The starting design is an antibody Fv modelled against MalR, a putative regulatory protein from bacteria.

Target sequence: MNKNIDCNQKSPNNIYEVQCPTLYALNILGQKWKLPIIWYLAENDITRYNELKRRIKGITTTMLTKSLRELEEYNIIVRTQYNTIPPKVEYSLTERGKALIPVLSGLNAWGEEQIEIDRSK

Starting design: VH: QVQLVQSGAEVKKPGASVKVSCKGSGYNFEYFYHHWVRQAPGQRLEWIGEILQVVGRIKYNQKFKGRVTLTVDISASTAYMELSSLRSEDTAVYYCARESLFGPKFIWGQGTLVTVSS VL: DVVMTQSPLSLPVTPGEPASISCRSSQSLEHEYLGNSLNWYLQKPGQSPQLLIYGADDRGSGVPDRFSGSGSGTDFTLKISRVEAEDVGVYYCMQSFQFPFTFGQGTKVEIK

This is the structural model for those sequences.
């Protein structure tokens, strides 16, 4: 990965000419339902569509389908179809997706600490 | 599917140490907080601490700080709790638990009885 | 530390009847973004604790719908709409609002 791009670098040009690696990651993950899907797959390894729909409180079929498609397009998850009766489709994290888990765990731990600090005031 | 299996019962003398193990299966061990909780006879459940090894986060109940050490062996999918300078009031069942990524929804091990007697 | 107080501590029940358990905290468990950090566990005889309710009112996976939680702030309730023989055991509330996590005394539910 090219490390020459810097979040502090200013560009007067269009928003697409200088990419901050952190902003790039947020573009991949910035849709409301992606984190719950990633978390669930990390927790449960291999999961079917209907299990995700049941477990992610409040998600619609439309949003789940869209979120899965986007995560698949970014190669965060893989969709595997099995030749069974009836046909079975499963979702799991790719290696790219698994690499996010330590990062998200770090963010979660930071968030817990901030909540702790705010409660002590 | 998700399982936590703890080491067997221990009998210890006052002043000794005990190390309880908790082996997880059916999940990616390193992604999850693991907690330790104990229950002395006739007493309420008591939280000991939590560990998330992948980011080096450990929190202890201050009641036990200085006597308790939490560790994880990721390659063995095993969490450990070591309690030193044992006293008779440390006699309890010690539980490990795995926290969900969606918050403190615990899946518990079977418990390990630690008896401290002279 | 947040003190958790359950009542009653002993609850003899008749199968088929409703049951209700109260849990009070020494401070509010409500967070504007996280909701109420109050959880309920059941420890059946000879078993380890198992999750019933999290976030005050959400059922854990596989938990029958006869179990419901309610409340906010400092006052919380677990209800069993129709007690079954398999529901005997000790019920604990646990706050996960701040460290150290703390539990209520337990409510022993038994068939009379």
């Amino acid at each position: 990965m090219n490390k020459n791009i810097d979040c502090n670098q200013k560009s007067p040009n269009n928003i697409y000419e200088v990419q901050c690696p952190t902003l790039y990651a947020l573009n991949i993950l910035g849709q409301k339902w992606k984190l719950p899907i990633i978390w669930y797959l990390a927790e449960n390894d291999i999961t079917r569509y209907n299990e995700l729909k049941r477990r992610i409180k409040g998600i619609t079929t439309t949003m789940l389908t869209k979120s899965l498609r986007e995560l698949e397009e970014y190669n965060i998850i893989v969709r595997t179809q099995y030749n069974t009766i009836p046909p079975k489709v499963e979702y799991s994290l790719t290696e790219r997706g698994k690499a996010l888990i330590p990062v998200l765990s770090g963010l979660n731990a930071w968030g817990e600490e901030q909540i702790e600090i705010d409660r002590s005031k | 599917q998700v399982q936590l299996v703890q080491s067997g019962a221990e009998v210890k003398k006052p002043g000794a140490s005990v190390k309880v193990s908790c082996k997880g299966s059916g999940y990616n061990f390193e992604y999850f907080y693991h907690h330790w909780v104990r229950q002395a006879p006739g007493q309420r459940l008591e939280w000991i601490g939590e560990i998330l090894q992948v980011v080096g986060r450990i929190k202890y109940n201050q009641k036990f700080k200085g006597r308790v050490t939490l560790t994880v062996d990721i390659s063995a999918s095993t969490a450990y709790m070591e309690l030193s300078s044992l006293r008779s009031e440390d006699t309890a069942v010690y539980y490990c638990a795995r926290e969900s990524l969606f918050g403190p929804k615990f899946i518990w091990g079977q418990g390990t009885l630690v008896t401290v007697s002279s | 530390d947040v003190v958790m107080t359950q009542s009653p501590l002993s609850l003899p029940v008749t199968p088929g009847e409703p049951a209700s358990i109260s849990c009070r905290s020494s401070q509010s468990l409500e967070h504007e973004y996280l909701g109420n950090s109050l959880n309920w566990y059941l420890q059946k005889p000879g078993q380890s604790p198992q999750l019933l309710i999290y976030g005050a009112d959400d059922r854990g996976s596989g938990v029958p719908d006869r179990f419901s939680g309610s409340g906010s702030g400092t006052d919380f309730t677990l209800k069993i709409s129709r007690v079954e023989a398999e529901d005997v055991g000790v019920y604990y509330c646990m706050q996960s609002f701040q460290f150290p996590f703390t539990f209520g005394q337990g409510t022993k539910v038994e068939i009379k």

Every structure and binding outcome here is computed, and none is measured. Binder residues are marked HC (heavy chain) or LC (light chain), and numbering runs sequentially along each chain instead of following an antibody scheme.

The Fv sits on a mostly helical surface. In CDR-H3, HC Leu101 and Phe102 cover the area around target Trp39, while HC Arg98 and Ser100 make polar contacts with target Glu43. CDR-H1 lies against target Glu43 and Ile101. From CDR-H2, HC Arg57 and Lys59 form salt bridges along an acidic stretch made of target Glu112, Glu113 and Glu116, with HC Glu50 and Glu99 also near target Glu112. The light chain meets target Ile115, Glu116 and Arg119, and LC Asp58 pairs with target Lys57.

## Variant 1: LC F97E

LC Phe97 in CDR-L3, which rests against target Arg119 and hydrogen-bonds to it through the backbone, becomes glutamate. The mutation is predicted to be harmless but no help, so the starting design stays. Glutamate keeps both interactions and adds a salt bridge to the arginine. The cost of taking water away from the charges may cancel their attraction.

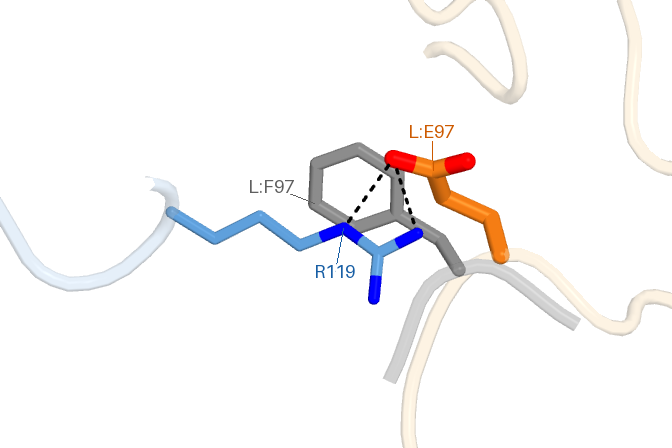
LC F97E beside target Arg119, with the old side chain in gray, the new one in orange and the target in blue. Dashes in these pictures mark polar contacts in a single prediction; the text counts only contacts that most of the models share.

## Variant 2: LC H31L

Leucine replaces LC His31, a CDR-L1 residue touching target Ile115 and Arg119. The calculation has no real preference, and histidine stays. Leucine touches only the isoleucine, where a better hydrophobic match may offset the lost arginine contact.

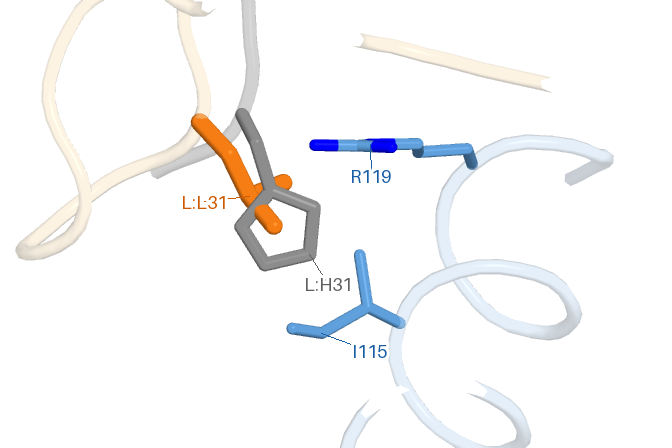
LC H31L with target Ile115 and Arg119.

## Variant 3: HC Y31F

HC Tyr31 in CDR-H1 lies against target Ile101, and this mutation removes its hydroxyl. The change is predicted to be helpful and gives the best design so far. Phenylalanine reaches target Ala42 and Lys98 as well as Ile101, and HC Val55 gains contact with target Gly106. Without its polar tip, the ring probably settles more easily among the nonpolar side chains and the lysine's carbon stem.

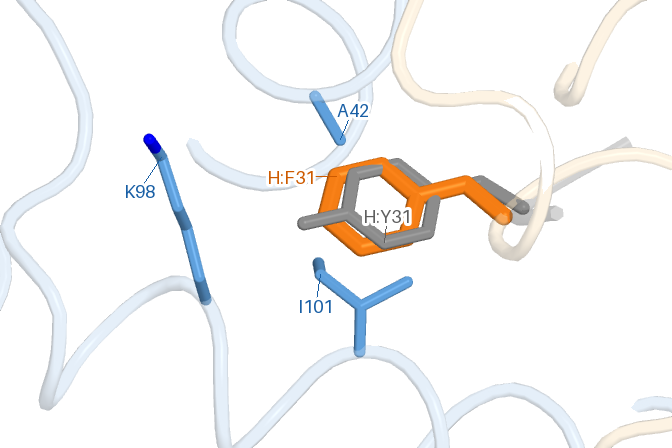
HC Y31F among target Ala42, Lys98 and Ile101.

## Variant 4: HC V55K

In CDR-H2, HC Val55 sits against target Ser105 and Gly106 and is changed to lysine. The calculation strongly disfavors this, and valine is kept. No reliable bound arrangement emerges, so the new contacts are unknown. A long, charged side chain may not fit so close to the helix.

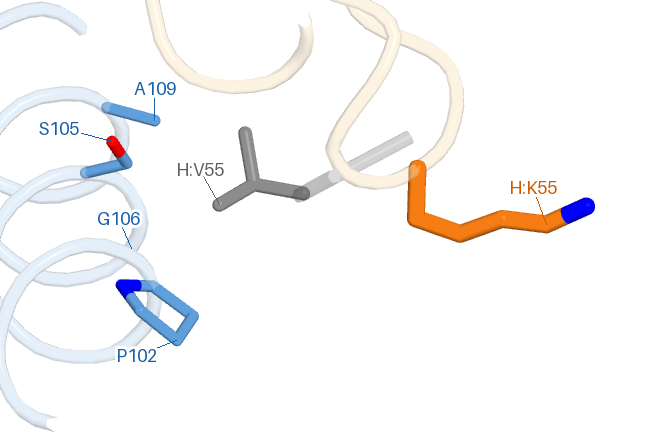
HC V55K with target Pro102, Ser105, Gly106 and Ala109.

## Variant 5: HC L101V

HC Leu101 is shortened to valine. The leucine touches target Trp39, Ala42 and Glu43, with a backbone hydrogen bond to the last. This mutation is expected to hurt and is set aside. Valine keeps the tryptophan contact and the hydrogen bond but loses the other packing, and HC Phe31 also parts from target Ala42. It seems too short to fill this space.

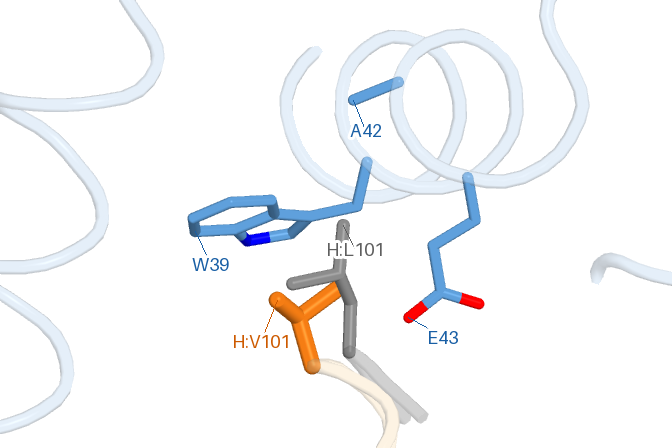
HC L101V beside target Trp39, Ala42 and Glu43.

## Variant 6: HC F31H

Histidine takes the place of HC Phe31, which contacts target Ala42, Lys98 and Ile101. The swap is predicted to be harmful, so phenylalanine remains. Histidine lies against target Ile101 and Pro102 and makes a backbone hydrogen bond to target Ser105. HC Arg57 and LC Asp58 gain packing contacts, but HC Val55 leaves target Gly106 and HC Arg98 loses its salt bridge to target Glu43. The smaller, more polar ring may anchor poorly and let the Fv shift.

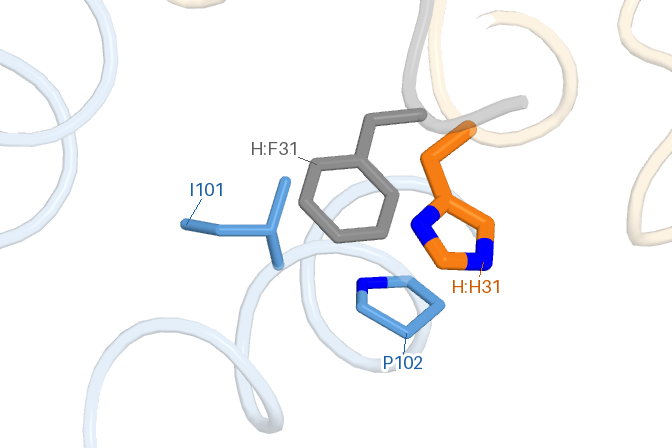
HC F31H near target Ile101 and Pro102, with the old binder laid onto the new pose.

## Variant 7: HC F32N

HC Phe32, whose ring leans on target Glu43, becomes asparagine. This is expected to hurt badly and is not carried forward. The Fv can no longer be placed on the target with confidence. The ring may both cover the glutamate and brace the binder's loops, which a small amide would do poorly.

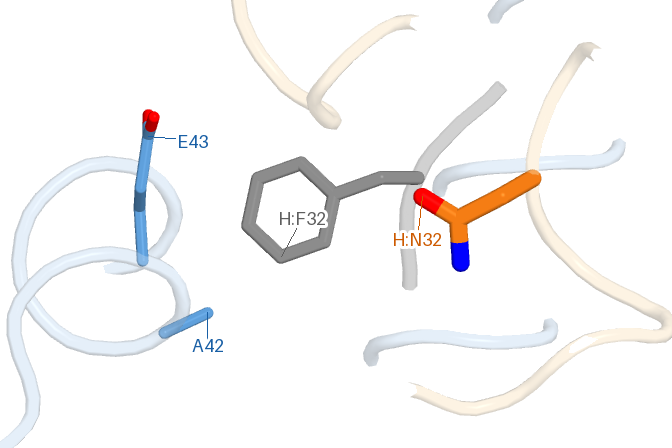
HC F32N with target Ala42 and Glu43.

## Variant 8: LC F97D

Aspartate replaces LC Phe97 next to target Arg119. The predicted effect is neutral, leaving the best design so far unchanged. Like glutamate, aspartate retains the packing and backbone hydrogen bond and adds a salt bridge. Charge pairing here appears to bring little at either side-chain length.

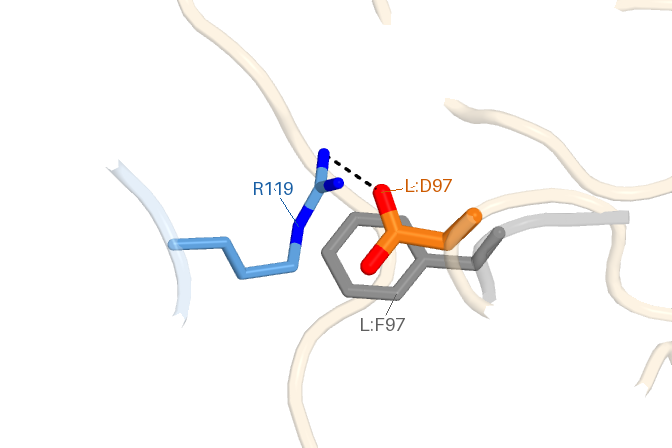
LC F97D next to target Arg119.

## Variant 9: LC F97W

The same LC Phe97, lying along target Arg119, is enlarged to tryptophan. The calculation neither favors nor disfavors it, and phenylalanine stays. The packing and backbone hydrogen bond persist, and the larger ring finds no new partner, which may be why its size adds nothing.

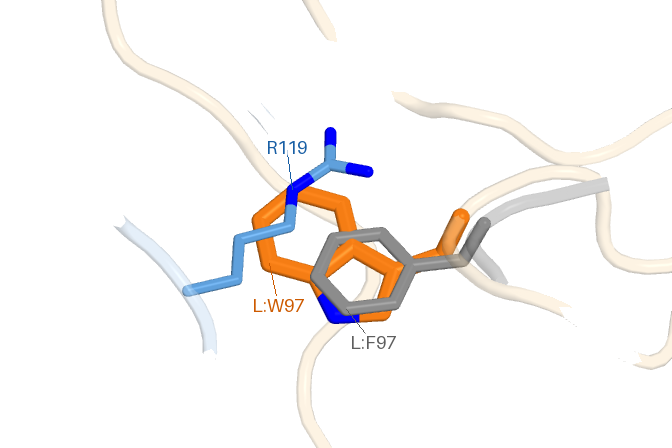
LC F97W alongside target Arg119.

## Variant 10: HC R98G

HC Arg98, at the base of CDR-H3, forms a salt bridge with target Glu43, and glycine removes its side chain. The mutation is predicted to be very harmful, so arginine is retained. The modelled complex is too uncertain for contacts to be read. Losing the charge pair, loosening the loop or both could be responsible.

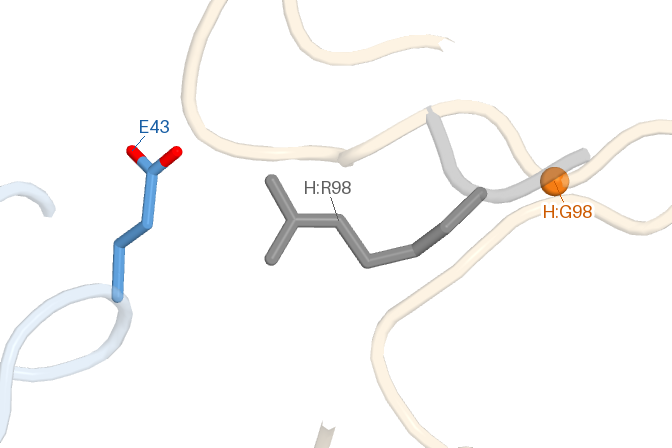
HC R98G with target Glu43.

## Variant 11: LC F97Y

Tyrosine adds a hydroxyl to LC Phe97, the neighbor of target Arg119. This is expected neither to help nor to hurt, and it is not adopted. The local contacts hold. Elsewhere, LC Ser61 loses a hydrogen bond to target Arg55 and HC Lys105 comes near that like charge, at no evident cost. The tolerance at LC position 97 may reflect a backbone hydrogen bond that every residue tried can supply.

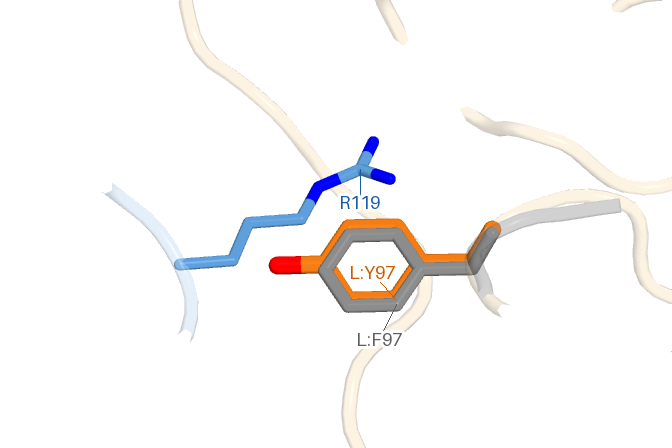
LC F97Y beside target Arg119.

## Variant 12: HC F31W

HC Phe31, set among target Ala42, Lys98 and Ile101, grows to tryptophan. The calculation favors this variant, which becomes the best design so far. Tryptophan touches the same residues, so no new partner explains the gain. Its broader ring plausibly covers the patch more completely.

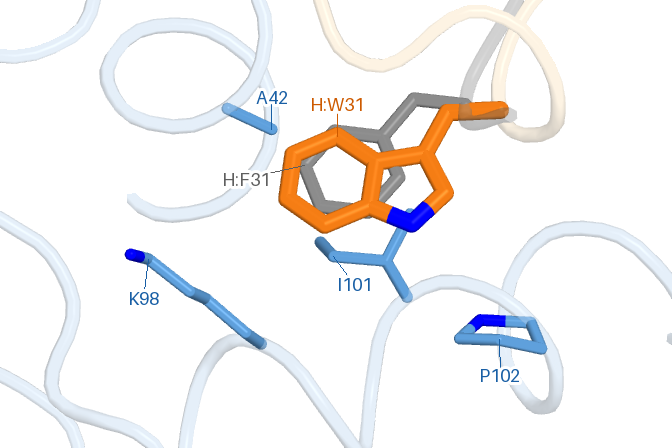
HC F31W with target Ala42, Lys98, Ile101 and Pro102.

## Variant 13: HC Y33K

Lysine replaces HC Tyr33 of CDR-H1, which hydrogen-bonds to target Glu112 in the best design so far. The mutation is expected to help and is carried forward with HC Trp31. Lysine forms a salt bridge with that glutamate, and HC Glu50 and Glu99 no longer lie close to it, although HC Arg57 loses a salt bridge to target Glu116. A positive charge probably suits this spot because acidic groups from both proteins crowd around it.

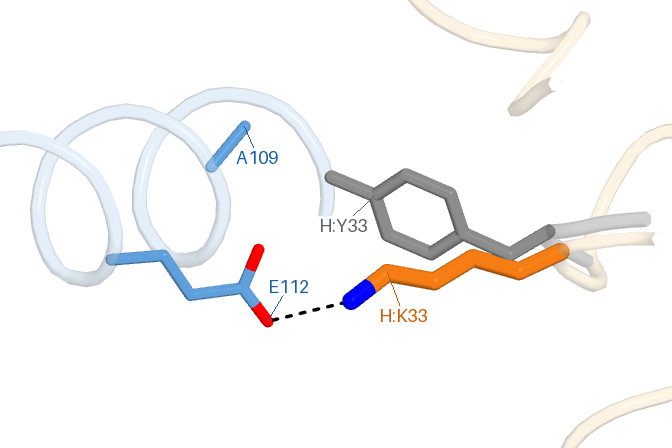
HC Y33K near target Ala109 and Glu112.

## Variant 14: HC L101I

HC Leu101, now touching target Trp39 and Ala42 with its backbone hydrogen-bonded to target Glu43, becomes isoleucine. The exchange is predicted to be harmless, without benefit, and leucine stays. Isoleucine preserves those contacts, and both it and HC Phe102 gain packing against target Glu43. Since isoleucine branches as valine does, valine's drawback was more likely its size than its branching.

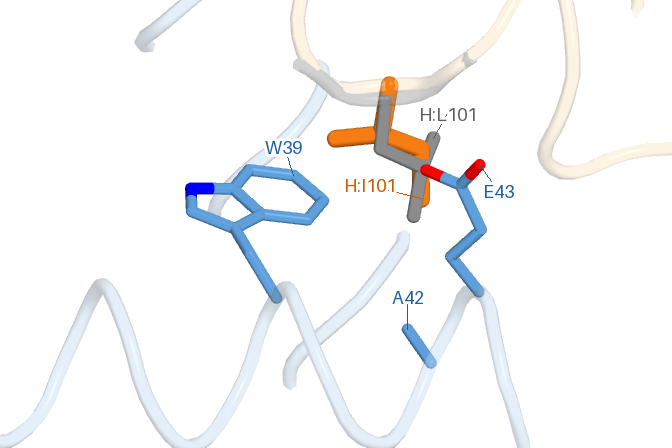
HC L101I among target Trp39, Ala42 and Glu43.

## Variant 15: LC F99Y

LC Phe99 in CDR-L3, which only grazes target Glu116, is changed to tyrosine. The calculation is indifferent, so phenylalanine remains. Tyrosine brushes target Glu112 and Glu116, probably too lightly to matter.

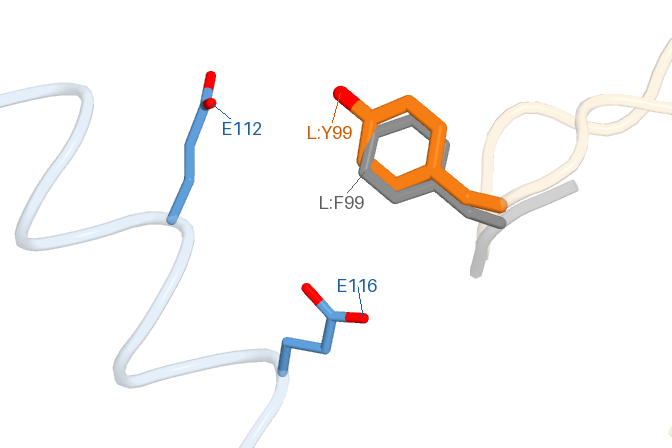
LC F99Y with target Glu112 and Glu116.

## Variant 16: HC W31F

HC Trp31, in contact with target Ala42, Lys98 and Ile101, returns to phenylalanine, this time with HC Lys33 present. The mutation is strongly disfavored by the calculation, and tryptophan is kept. Phenylalanine holds target Lys98 and Ile101 but misses Ala42, consistent with a need to span the whole patch. The loss exceeds the earlier gain from the opposite mutation, a difference that the contacts do not fully explain.

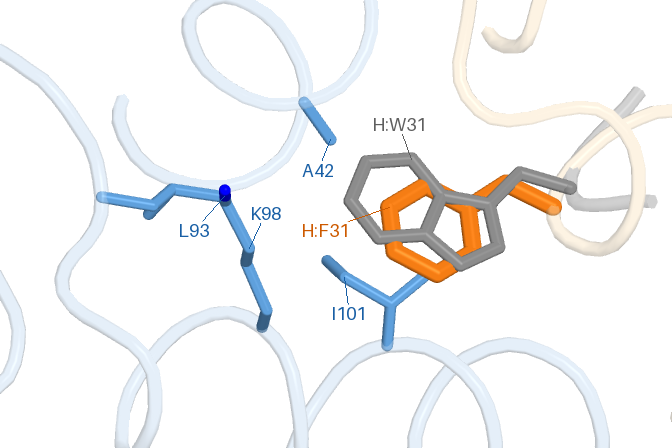
HC W31F with target Ala42, Leu93, Lys98 and Ile101.

## The final design

The best design overall is variant 13, which differs from the start by HC Y31W and HC Y33K. The calculation strongly favors it over the starting design, with moderate confidence in the modelled interface.

Final design: VH: QVQLVQSGAEVKKPGASVKVSCKGSGYNFEWFKHHWVRQAPGQRLEWIGEILQVVGRIKYNQKFKGRVTLTVDISASTAYMELSSLRSEDTAVYYCARESLFGPKFIWGQGTLVTVSS VL: DVVMTQSPLSLPVTPGEPASISCRSSQSLEHEYLGNSLNWYLQKPGQSPQLLIYGADDRGSGVPDRFSGSGSGTDFTLKISRVEAEDVGVYYCMQSFQFPFTFGQGTKVEIK

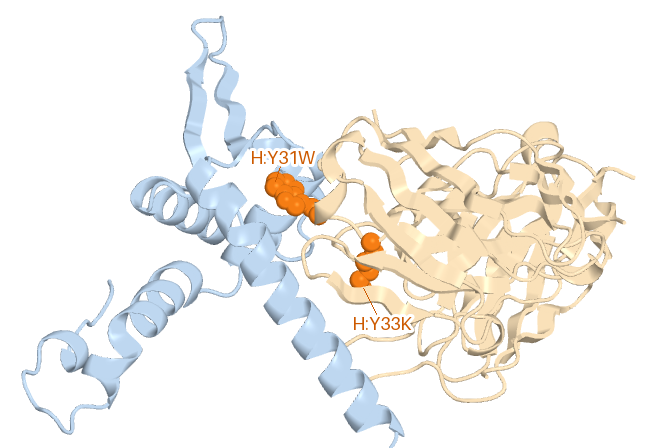
The whole final complex, with the target in pale blue, the binder in pale orange and the side chains of HC Y31W and HC Y33K as orange spheres.

## What this target wants

The predictions favor a broad, largely nonpolar ring at HC position 31, spanning target Ala42, Lys98 and Ile101, with tryptophan the best of those tried. They also favor lysine at HC position 33 opposite target Glu112, where it joins HC Arg57 and Lys59 along the acidic helix. Around target Trp39 and Glu43, they support keeping the HC Phe32 ring, the HC Arg98 charge and a leucine-sized hydrophobic residue at HC position 101. HC Phe102 also covers target Trp39 and Tyr40, though no variant tests it.

The calculation disfavors lysine in place of the compact HC Val55, a smaller or more polar residue at HC position 31 or 32, glycine at HC position 98 and valine at HC position 101. The mutations tried at LC positions 31, 97 and 99 leave predicted binding about the same, even when they add a salt bridge to target Arg119.